Fitting a nanobody to a Burkholderiales transcriptional regulator

How can a binder cover a greasy surface without stranding the polar groups scattered through it? That was the problem on this Burkholderiales transcriptional regulator, where leucine, isoleucine and proline lay among charged side chains and exposed backbone. All structures and binding outcomes here were computed, with no affinity measurements behind them.

The target sequence was: MKLHTYLSQERGRAAMLARALRVKPPTISEWRRGVKRVPITQCLPIERATGGEVTRADLRDDWRTVWPDYKQKPSKRK

The starting nanobody was: QVQLQESGGGLVQPGGSLRLSCAASGRTLRIPGASWFRQAPGKEREFVAVAIWSIGLTFYADSVQGRFTVSRDDAKNTVYLQMNSLKPEDTAVYYCAIDFLEGGYYYADYWGQGTQVTVSS

A model of the two together, with the target as the first chain:
């Protein structure tokens, strides 16, 4: 799910994520609003911290360029 | 502006070891996180490792888990990938991506040019 959606589902998620990543709360706010793009290095930590609910594909629209091997889409034809 | 230069690649026999370096030039205070990727001939780039030292997090692709280690030397503005027990399947161009902090600002998505690693007898 998108970061904004994840953070909106329960109170305190933004604060908990900021603590888990040791970033300031304004950083989380900027990421959820799309004002700043989530750094490549932070995508897997966020995915892990959210238990897979927010994936690197949810965090960056260029995820296919950065992680072309991600999602491990099965080769259904081969 | 920050520039990254990978080095330490080369030809090594199976079972051997290499340490890759990713040196940042320019003004930096610290490197809170880095990631390594690789691209073998005829294949797509794949994830190798990520480290976020501020939170003690490291994460490795299954194919390299237990053989590769990411580290840093802040005094040299350098990130390392220690590669042990190398296999022919590890043959690729290796790339680093780093973040850094300067003046309290977080800078991200800096990429190196790549260094070739070849594992062959």
């Amino acid at each position: 799910m998108k970061l904004h959606t994840y953070l909106s589902q329960e109170r305190g998620r933004a604060a908990m994520l900021a603590r888990a990543l040791r970033v300031k709360p304004p950083t989380i706010s900027e990421w959820r609003r799309g004002v700043k793009r989530v750094p490549i290095t932070q995508c897997l930590p966020i995915e892990r911290a959210t238990g897979g609910e927010v994936t690197r594909a949810d965090l960056r629209d260029d995820w296919r360029t950065v992680w072309p091997d991600y999602k491990q889409k099965p080769s259904k034809r081969k | 502006q920050v520039q990254l230069q990978e080095s330490g690649g080369g030809l090594v026999q199976p079972g051997g070891s290499l340490r890759l370096s990713c040196a940042a030039s320019g003004r930096t205070l610290r490197i809170p996180g880095a990631s390594w990727f690789r691209q073998a001939p005829g294949k797509e780039r794949e994830f190798v490792a990520v480290a976020i030292w501020s939170i003690g997090l490291t994460f490795y692709a299954d194919s390299v888990q237990g053989r590769f280690t990411v580290s840093r030397d802040d005094a040299k503005n350098t990130v390392y990938l220690q590669m042990n027990s190398l296999k022919p399947e590890d043959t690729a161009v290796y790339y680093c991506a780093i973040d850094f902090l300067e003046g309290g600002y977080y800078y991200a998505d800096y990429w190196g040019q790549g260094t070739q690693v070849t594992v062959s007898s």

Numbering ran sequentially along each chain, without an antibody scheme. Each candidate made swaps in the current lead, the best nanobody so far.

1. Swapping Phe59 to Tyr, Asp99 to Arg and Tyr106 to His weakened predicted binding. No reliable pose emerged. Asp99 in CDR3 had hydrogen-bonded to target Thr41, and a long, positive arginine may have suited that spot poorly.

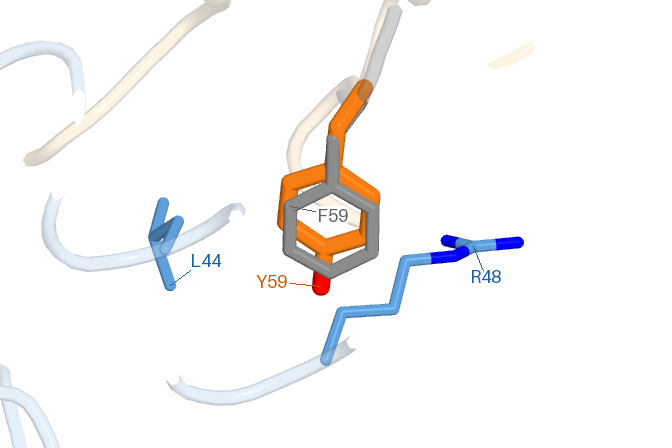
Phe59 to Tyr is overlaid on the earlier pose, with the old side chain gray, the new one orange, and target Leu44 and Arg48 blue. Each close-up shows one of several predicted models, with close polar atoms joined by dashes; some don't hold up in repeat predictions, and the text doesn't count them.

2. With Phe59 to Ile and Gly103 to Asn, predicted affinity was higher, and both swaps were kept. In CDR2, Ile59 retained the contact with target Leu44 and added Arg48, while framework Arg45 gained a hydrogen bond to the target's Thr65 backbone. Position 103 made no steady contact either way, leaving Ile59 the likelier contributor.

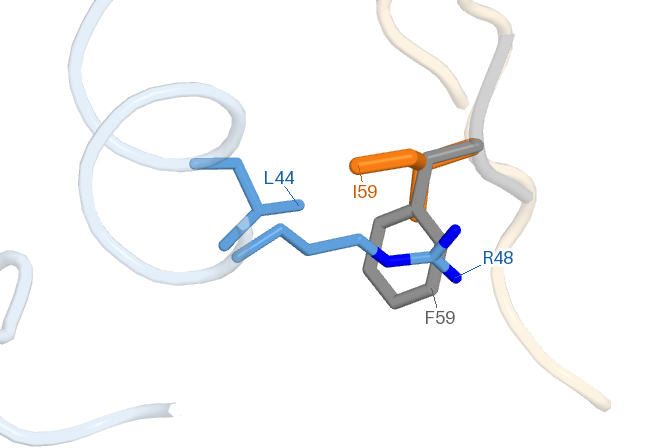
Phe59 to Ile is shown beside target Leu44 and Arg48.

3. Ile52 to Val, Leu57 to Phe and Tyr106 to Phe were expected to enhance affinity greatly, and this candidate became the current lead. In CDR2, Val52 gave up target Pro45, while Phe57 spread from that proline onto target Leu44 and Arg48. A broad ring plausibly covered this nonpolar patch better, although no swap was isolated. Phe106 kept target Pro39 but lost Val23.

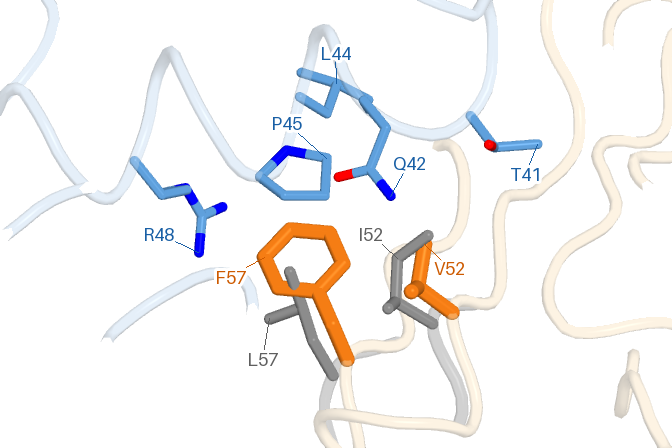
Leu57 to Phe and Ile52 to Val appear with target Thr41, Leu44, Pro45 and Arg48.

4. Phe57 to Tyr, Asp99 to Glu and Asp109 to Ser made predicted binding much weaker. Asp109 in CDR3 had formed salt bridges with target Arg37 and Arg60 and a hydrogen bond to the Ile40 backbone. Serine kept none of these, and the pose shifted. Glu99 reached the target backbone, apparently without compensating.

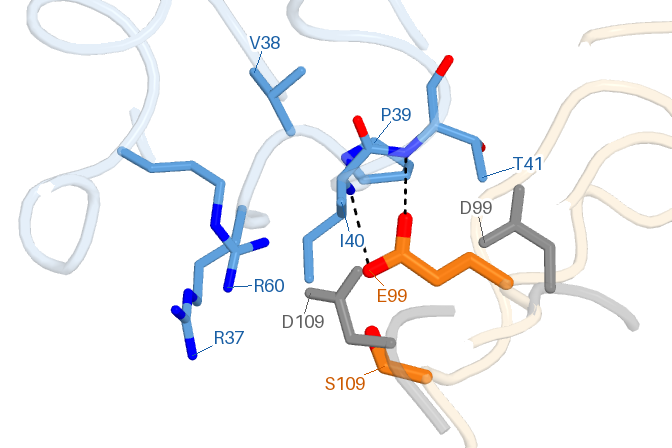
Asp99 to Glu and Asp109 to Ser appear among target Arg37, Ile40, Thr41 and Arg60.

5. Ser54 to Asn, Ile55 to Met and Asp109 to Thr were predicted to be severely damaging. Thr109 still touched target Ile40 but had no charge to offer the arginines, probably the main cost. Met55 in CDR2 also lost contact with target Arg22.

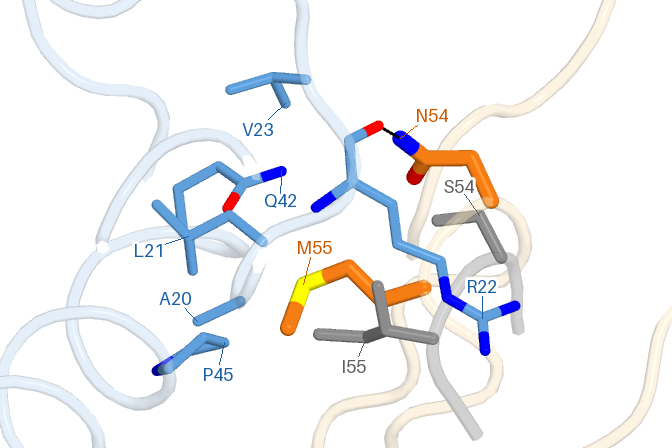
Ile55 to Met and Ser54 to Asn are drawn with target Leu21, Arg22 and Pro45.

6. The candidate carrying Pro32 to Ala, Ser54 to Asn and Tyr105 to Glu was predicted to bind more tightly and became the current lead. Where tyrosine had made no steady contact, Glu105 in CDR3 paired with target Lys36, perhaps outweighing repulsion from target Glu30. The nanobody's Asp99 gained hydrogen bonds to the backbone of target Ile40 and Thr41. Asn54 preserved a backbone hydrogen bond with target Arg22, and position 32 stayed uninvolved.

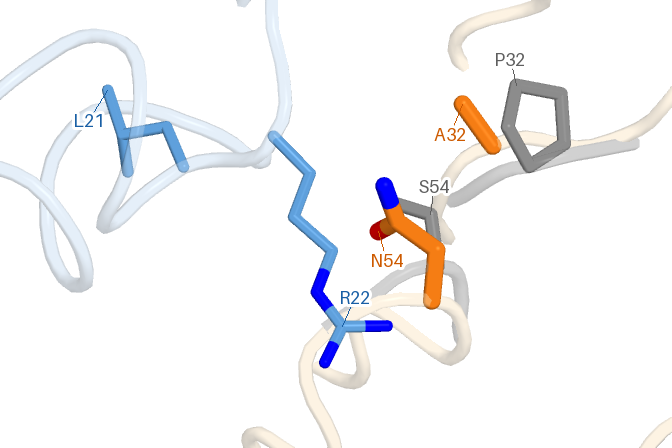
Ser54 to Asn and Pro32 to Ala are shown with target Leu21 and Arg22.

7. Predicted affinity was far lower after Phe57 to Tyr, Phe106 to Met and Asp109 to Gly. In the current lead, Phe106 nestled among target Val23, Thr27, Trp31, Pro39 and Gln42, whereas methionine reached only Gln42. Gly109 lost all of aspartate's contacts. Tyr57 kept its partners, so the CDR3 losses seemed the likelier cause.

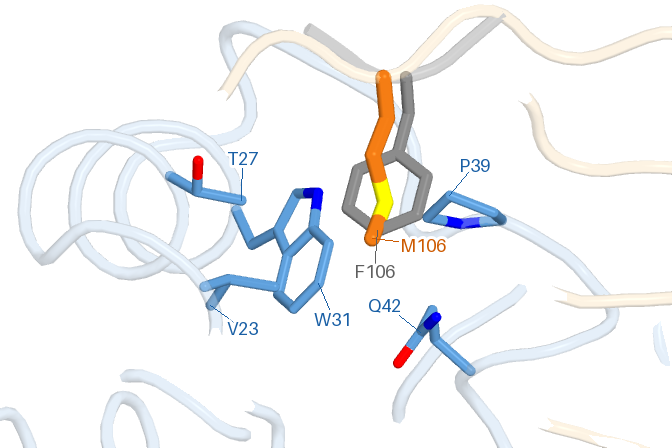
Phe106 to Met appears with target Val23, Thr27, Trp31, Pro39 and Gln42.

8. Ile59 to Tyr and Asp109 to Ile were expected to reduce affinity sharply. Tyr59 rested against target Leu44 and Arg48, but nonpolar Ile109 forfeited the salt bridges and the backbone hydrogen bond. Extra packing apparently could not replace that polar anchor.

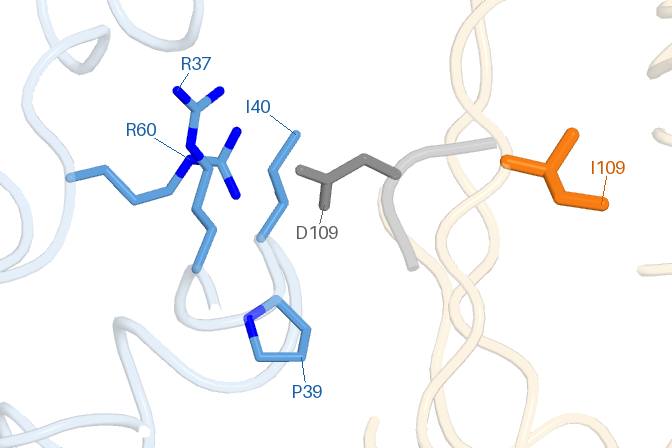
Asp109 to Ile is drawn with target Arg37, Ile40 and Arg60.

9. With Phe57 to Ser, Asp99 to Asn and Phe106 to Tyr, predicted binding was much weaker. Little Ser57 lost the ring's packing, and Asn99 lost the hydrogen bonds to target Ile40 and Thr41. Those losses probably outweighed the hydrogen bond Tyr106 gained to target Gln42.

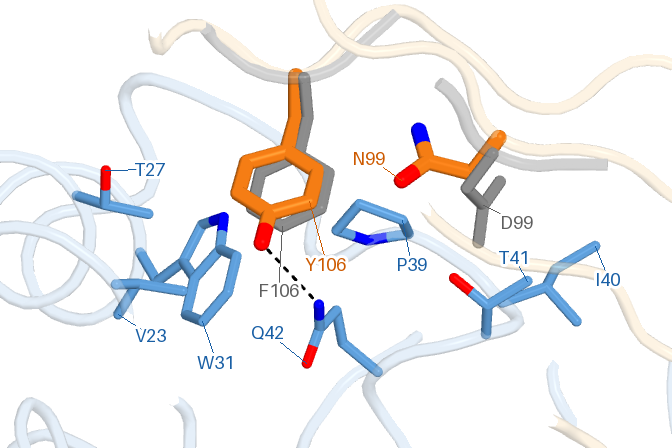
Phe106 to Tyr and Asp99 to Asn appear with target Trp31, Pro39, Ile40, Thr41 and Gln42.

10. Asn54 to Gln and Ile55 to Trp lowered predicted affinity. Gln54 only grazed the target, giving up the backbone hydrogen bond to its Arg22. Trp55 added target Ala20 to isoleucine's contacts, so the extra bulk may have bought reach at the expense of fit.

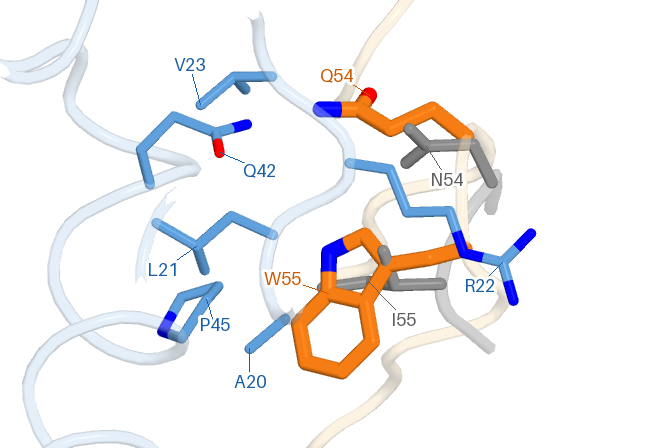
Ile55 to Trp and Asn54 to Gln are shown near target Ala20, Leu21, Arg22 and Pro45.

11. A candidate combining Ser35 to Thr, Asn54 to Ser and Ile55 to Leu was predicted to bind more weakly. The swapped positions kept their contacts, but nanobody Phe37 lost its packing against target Ile40, and nanobody Asp99 its hydrogen bond to that residue's backbone. The cost may therefore have been indirect.

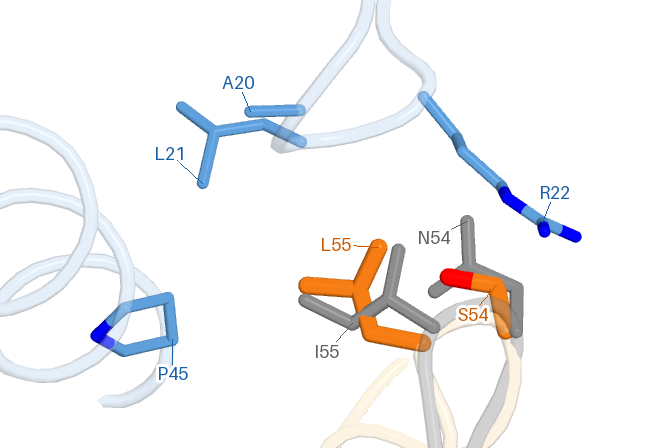
Ile55 to Leu and Asn54 to Ser appear beside target Leu21, Arg22 and Pro45.

12. Ile55 to Leu and Asn103 to His were predicted to be tolerated, with essentially no change, and the current lead stayed. Leucine covered target Leu21, Arg22 and Pro45 as isoleucine had, and position 103 still only brushed target Lys24. This suggested that the previous loss arose at position 35 or 54.

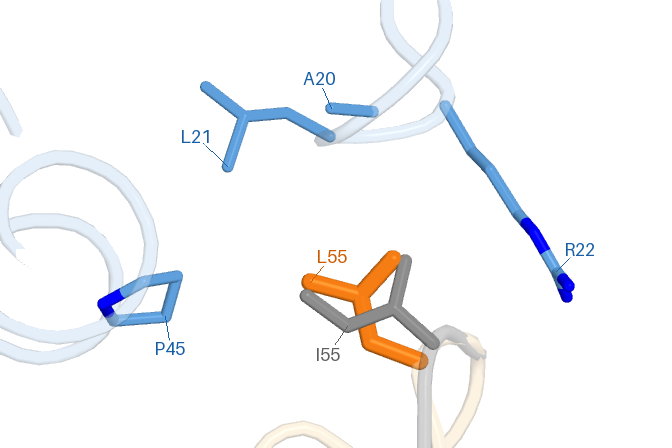
Ile55 to Leu is drawn with target Ala20, Leu21, Arg22 and Pro45.

13. Gly33 to Lys, Phe57 to Trp and Ile59 to Met gave far lower predicted affinity. There was no dependable pose to explain why. Gly33 in CDR1 had skimmed target Thr41, where a lysine might have lacked room.

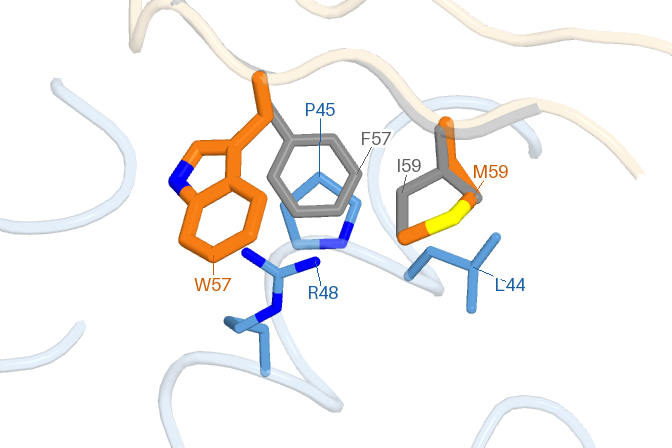
Phe57 to Trp and Ile59 to Met are overlaid on the earlier pose by target Leu44, Pro45 and Arg48.

14. Gly33 to Thr, Phe57 to Met and Ile59 to Val were expected to reduce affinity greatly. Thr33 touched target Thr41 and hydrogen-bonded to Gln42, but nanobody Val50 and Val52 lost their hold on that threonine, suggesting crowding. Met57 kept the ring's partners, and Val59 met target Leu44.

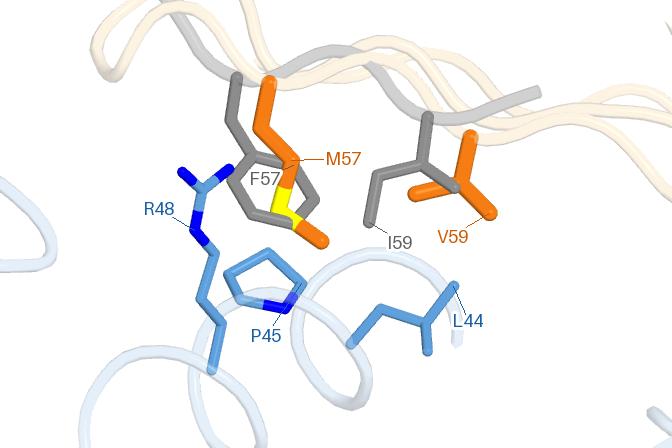
Phe57 to Met and Ile59 to Val appear with target Leu44, Pro45 and Arg48.

15. Together, Gly33 to Ile, Gly104 to Asp and Asp109 to Asn were predicted to be highly damaging. The complex could not be modelled with confidence. Neutral asparagine could not have kept the salt bridges to target Arg37 and Arg60, and replacing the glycines may have strained the loops.

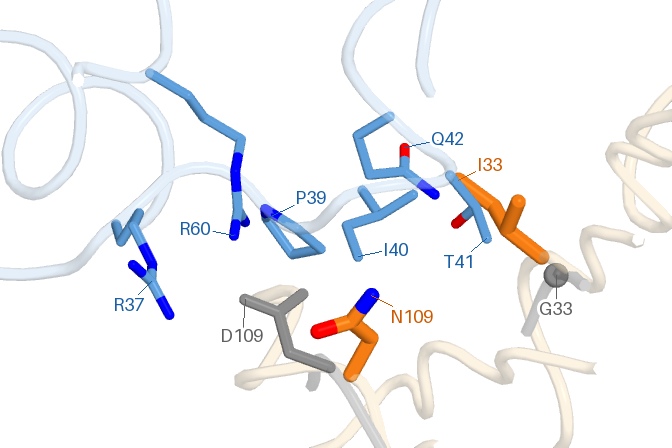
Asp109 to Asn and Gly33 to Ile are laid onto the earlier pose with target Arg37, Ile40, Thr41 and Arg60.

16. Predicted binding was far weaker with Asn54 to Leu, Phe57 to Trp and Phe106 to Gln. Polar Gln106 retained only target Pro39 from the ring's largely nonpolar niche, and Leu54 lost the backbone hydrogen bond to target Arg22. Trp57 traded target Leu44 for Ala49. Any of these could have contributed.

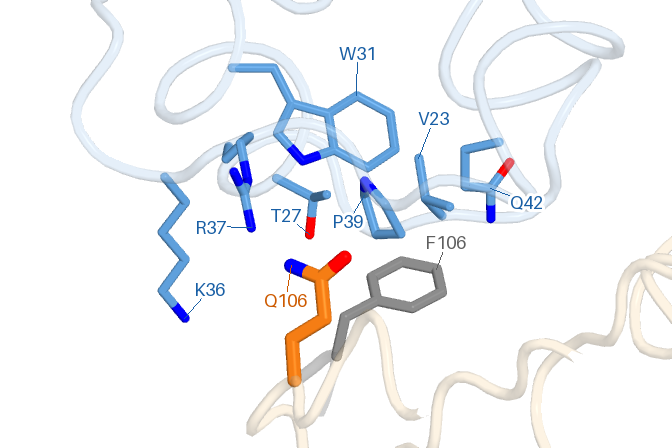
Phe106 to Gln is shown with target Val23, Thr27, Trp31, Pro39 and Gln42.

17. After Val52 to Thr, Phe57 to Trp and Glu105 to Asp, the nanobody was predicted to bind much more weakly. Trp57 again missed target Leu44, hinting that the larger ring fitted poorly. The shorter Asp105 paired with target Lys24 instead of Lys36, while Thr52 stayed against target Thr41.

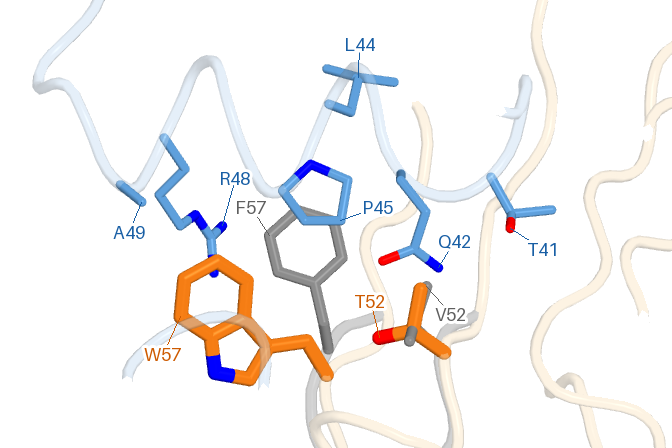
Phe57 to Trp and Val52 to Thr appear with target Thr41, Leu44, Pro45 and Arg48.

18. Val50 to Tyr, Ile55 to Trp and Phe106 to Val lowered predicted affinity steeply. No trustworthy pose resulted. Tyrosine may have been too large where Val50 had met target Thr41 and Leu44, and valine too small for the niche of Phe106.

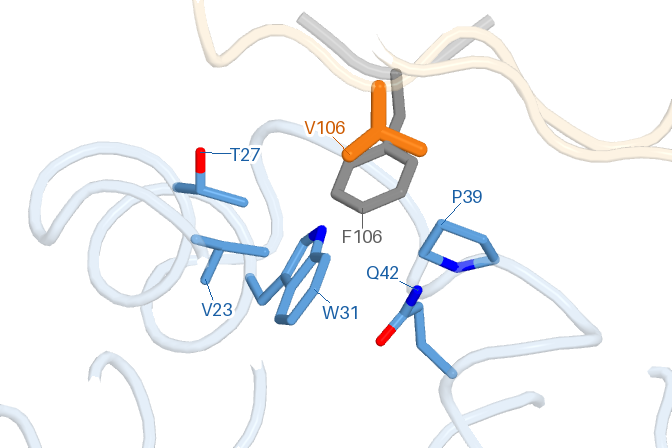
Phe106 to Val is overlaid on the earlier pose among target Val23, Thr27, Trp31, Pro39 and Gln42.

The best design overall was candidate 6, with predicted binding far stronger than at the start. It carried Pro32 to Ala, Ile52 to Val, Ser54 to Asn, Leu57 to Phe, Phe59 to Ile, Gly103 to Asn, Tyr105 to Glu and Tyr106 to Phe.

Its sequence was: QVQLQESGGGLVQPGGSLRLSCAASGRTLRIAGASWFRQAPGKEREFVAVAVWNIGFTIYADSVQGRFTVSRDDAKNTVYLQMNSLKPEDTAVYYCAIDFLENGEFYADYWGQGTQVTVSS

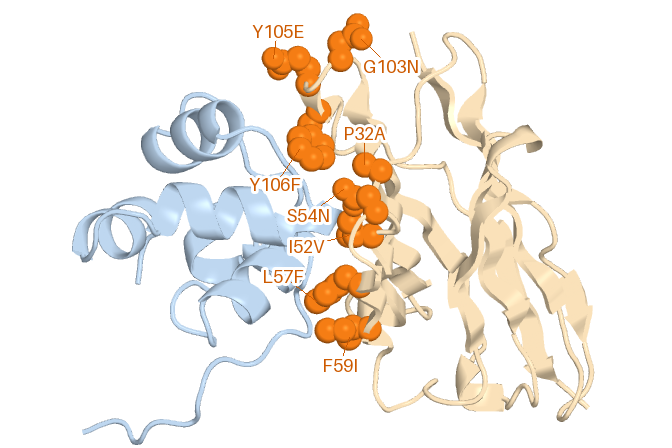
The final complex is shown with the target pale blue, the nanobody pale orange, and side chains that differ from the start as orange spheres.

So what did this target want? Swaps always came in groups, so each preference remained an inference. Most consistently, the predictions favored aspartates in CDR3: Asp109 for target Arg37, Arg60 and the Ile40 backbone, and Asp99 for hydrogen bonds at target Ile40 and Thr41. A glutamate at 105, reaching target Lys36, may have helped.

Around these anchors, they favored nonpolar side chains of matching size: Phe57 across target Leu44, Pro45 and Arg48, Phe106 in the niche by target Trp31 and Pro39, compact valines at 50 and 52, and isoleucine or leucine at 55. Nanobody Asn54 held a backbone hydrogen bond to target Arg22, while framework Phe37, Phe47 and Trp111 together covered target Ile40, Leu44, Val66 and Trp67. The changes to avoid, by these predictions, were removing either aspartate's charge, enlarging Gly33, placing tryptophan at 55 or 57, and giving up the rings at 57 and 106.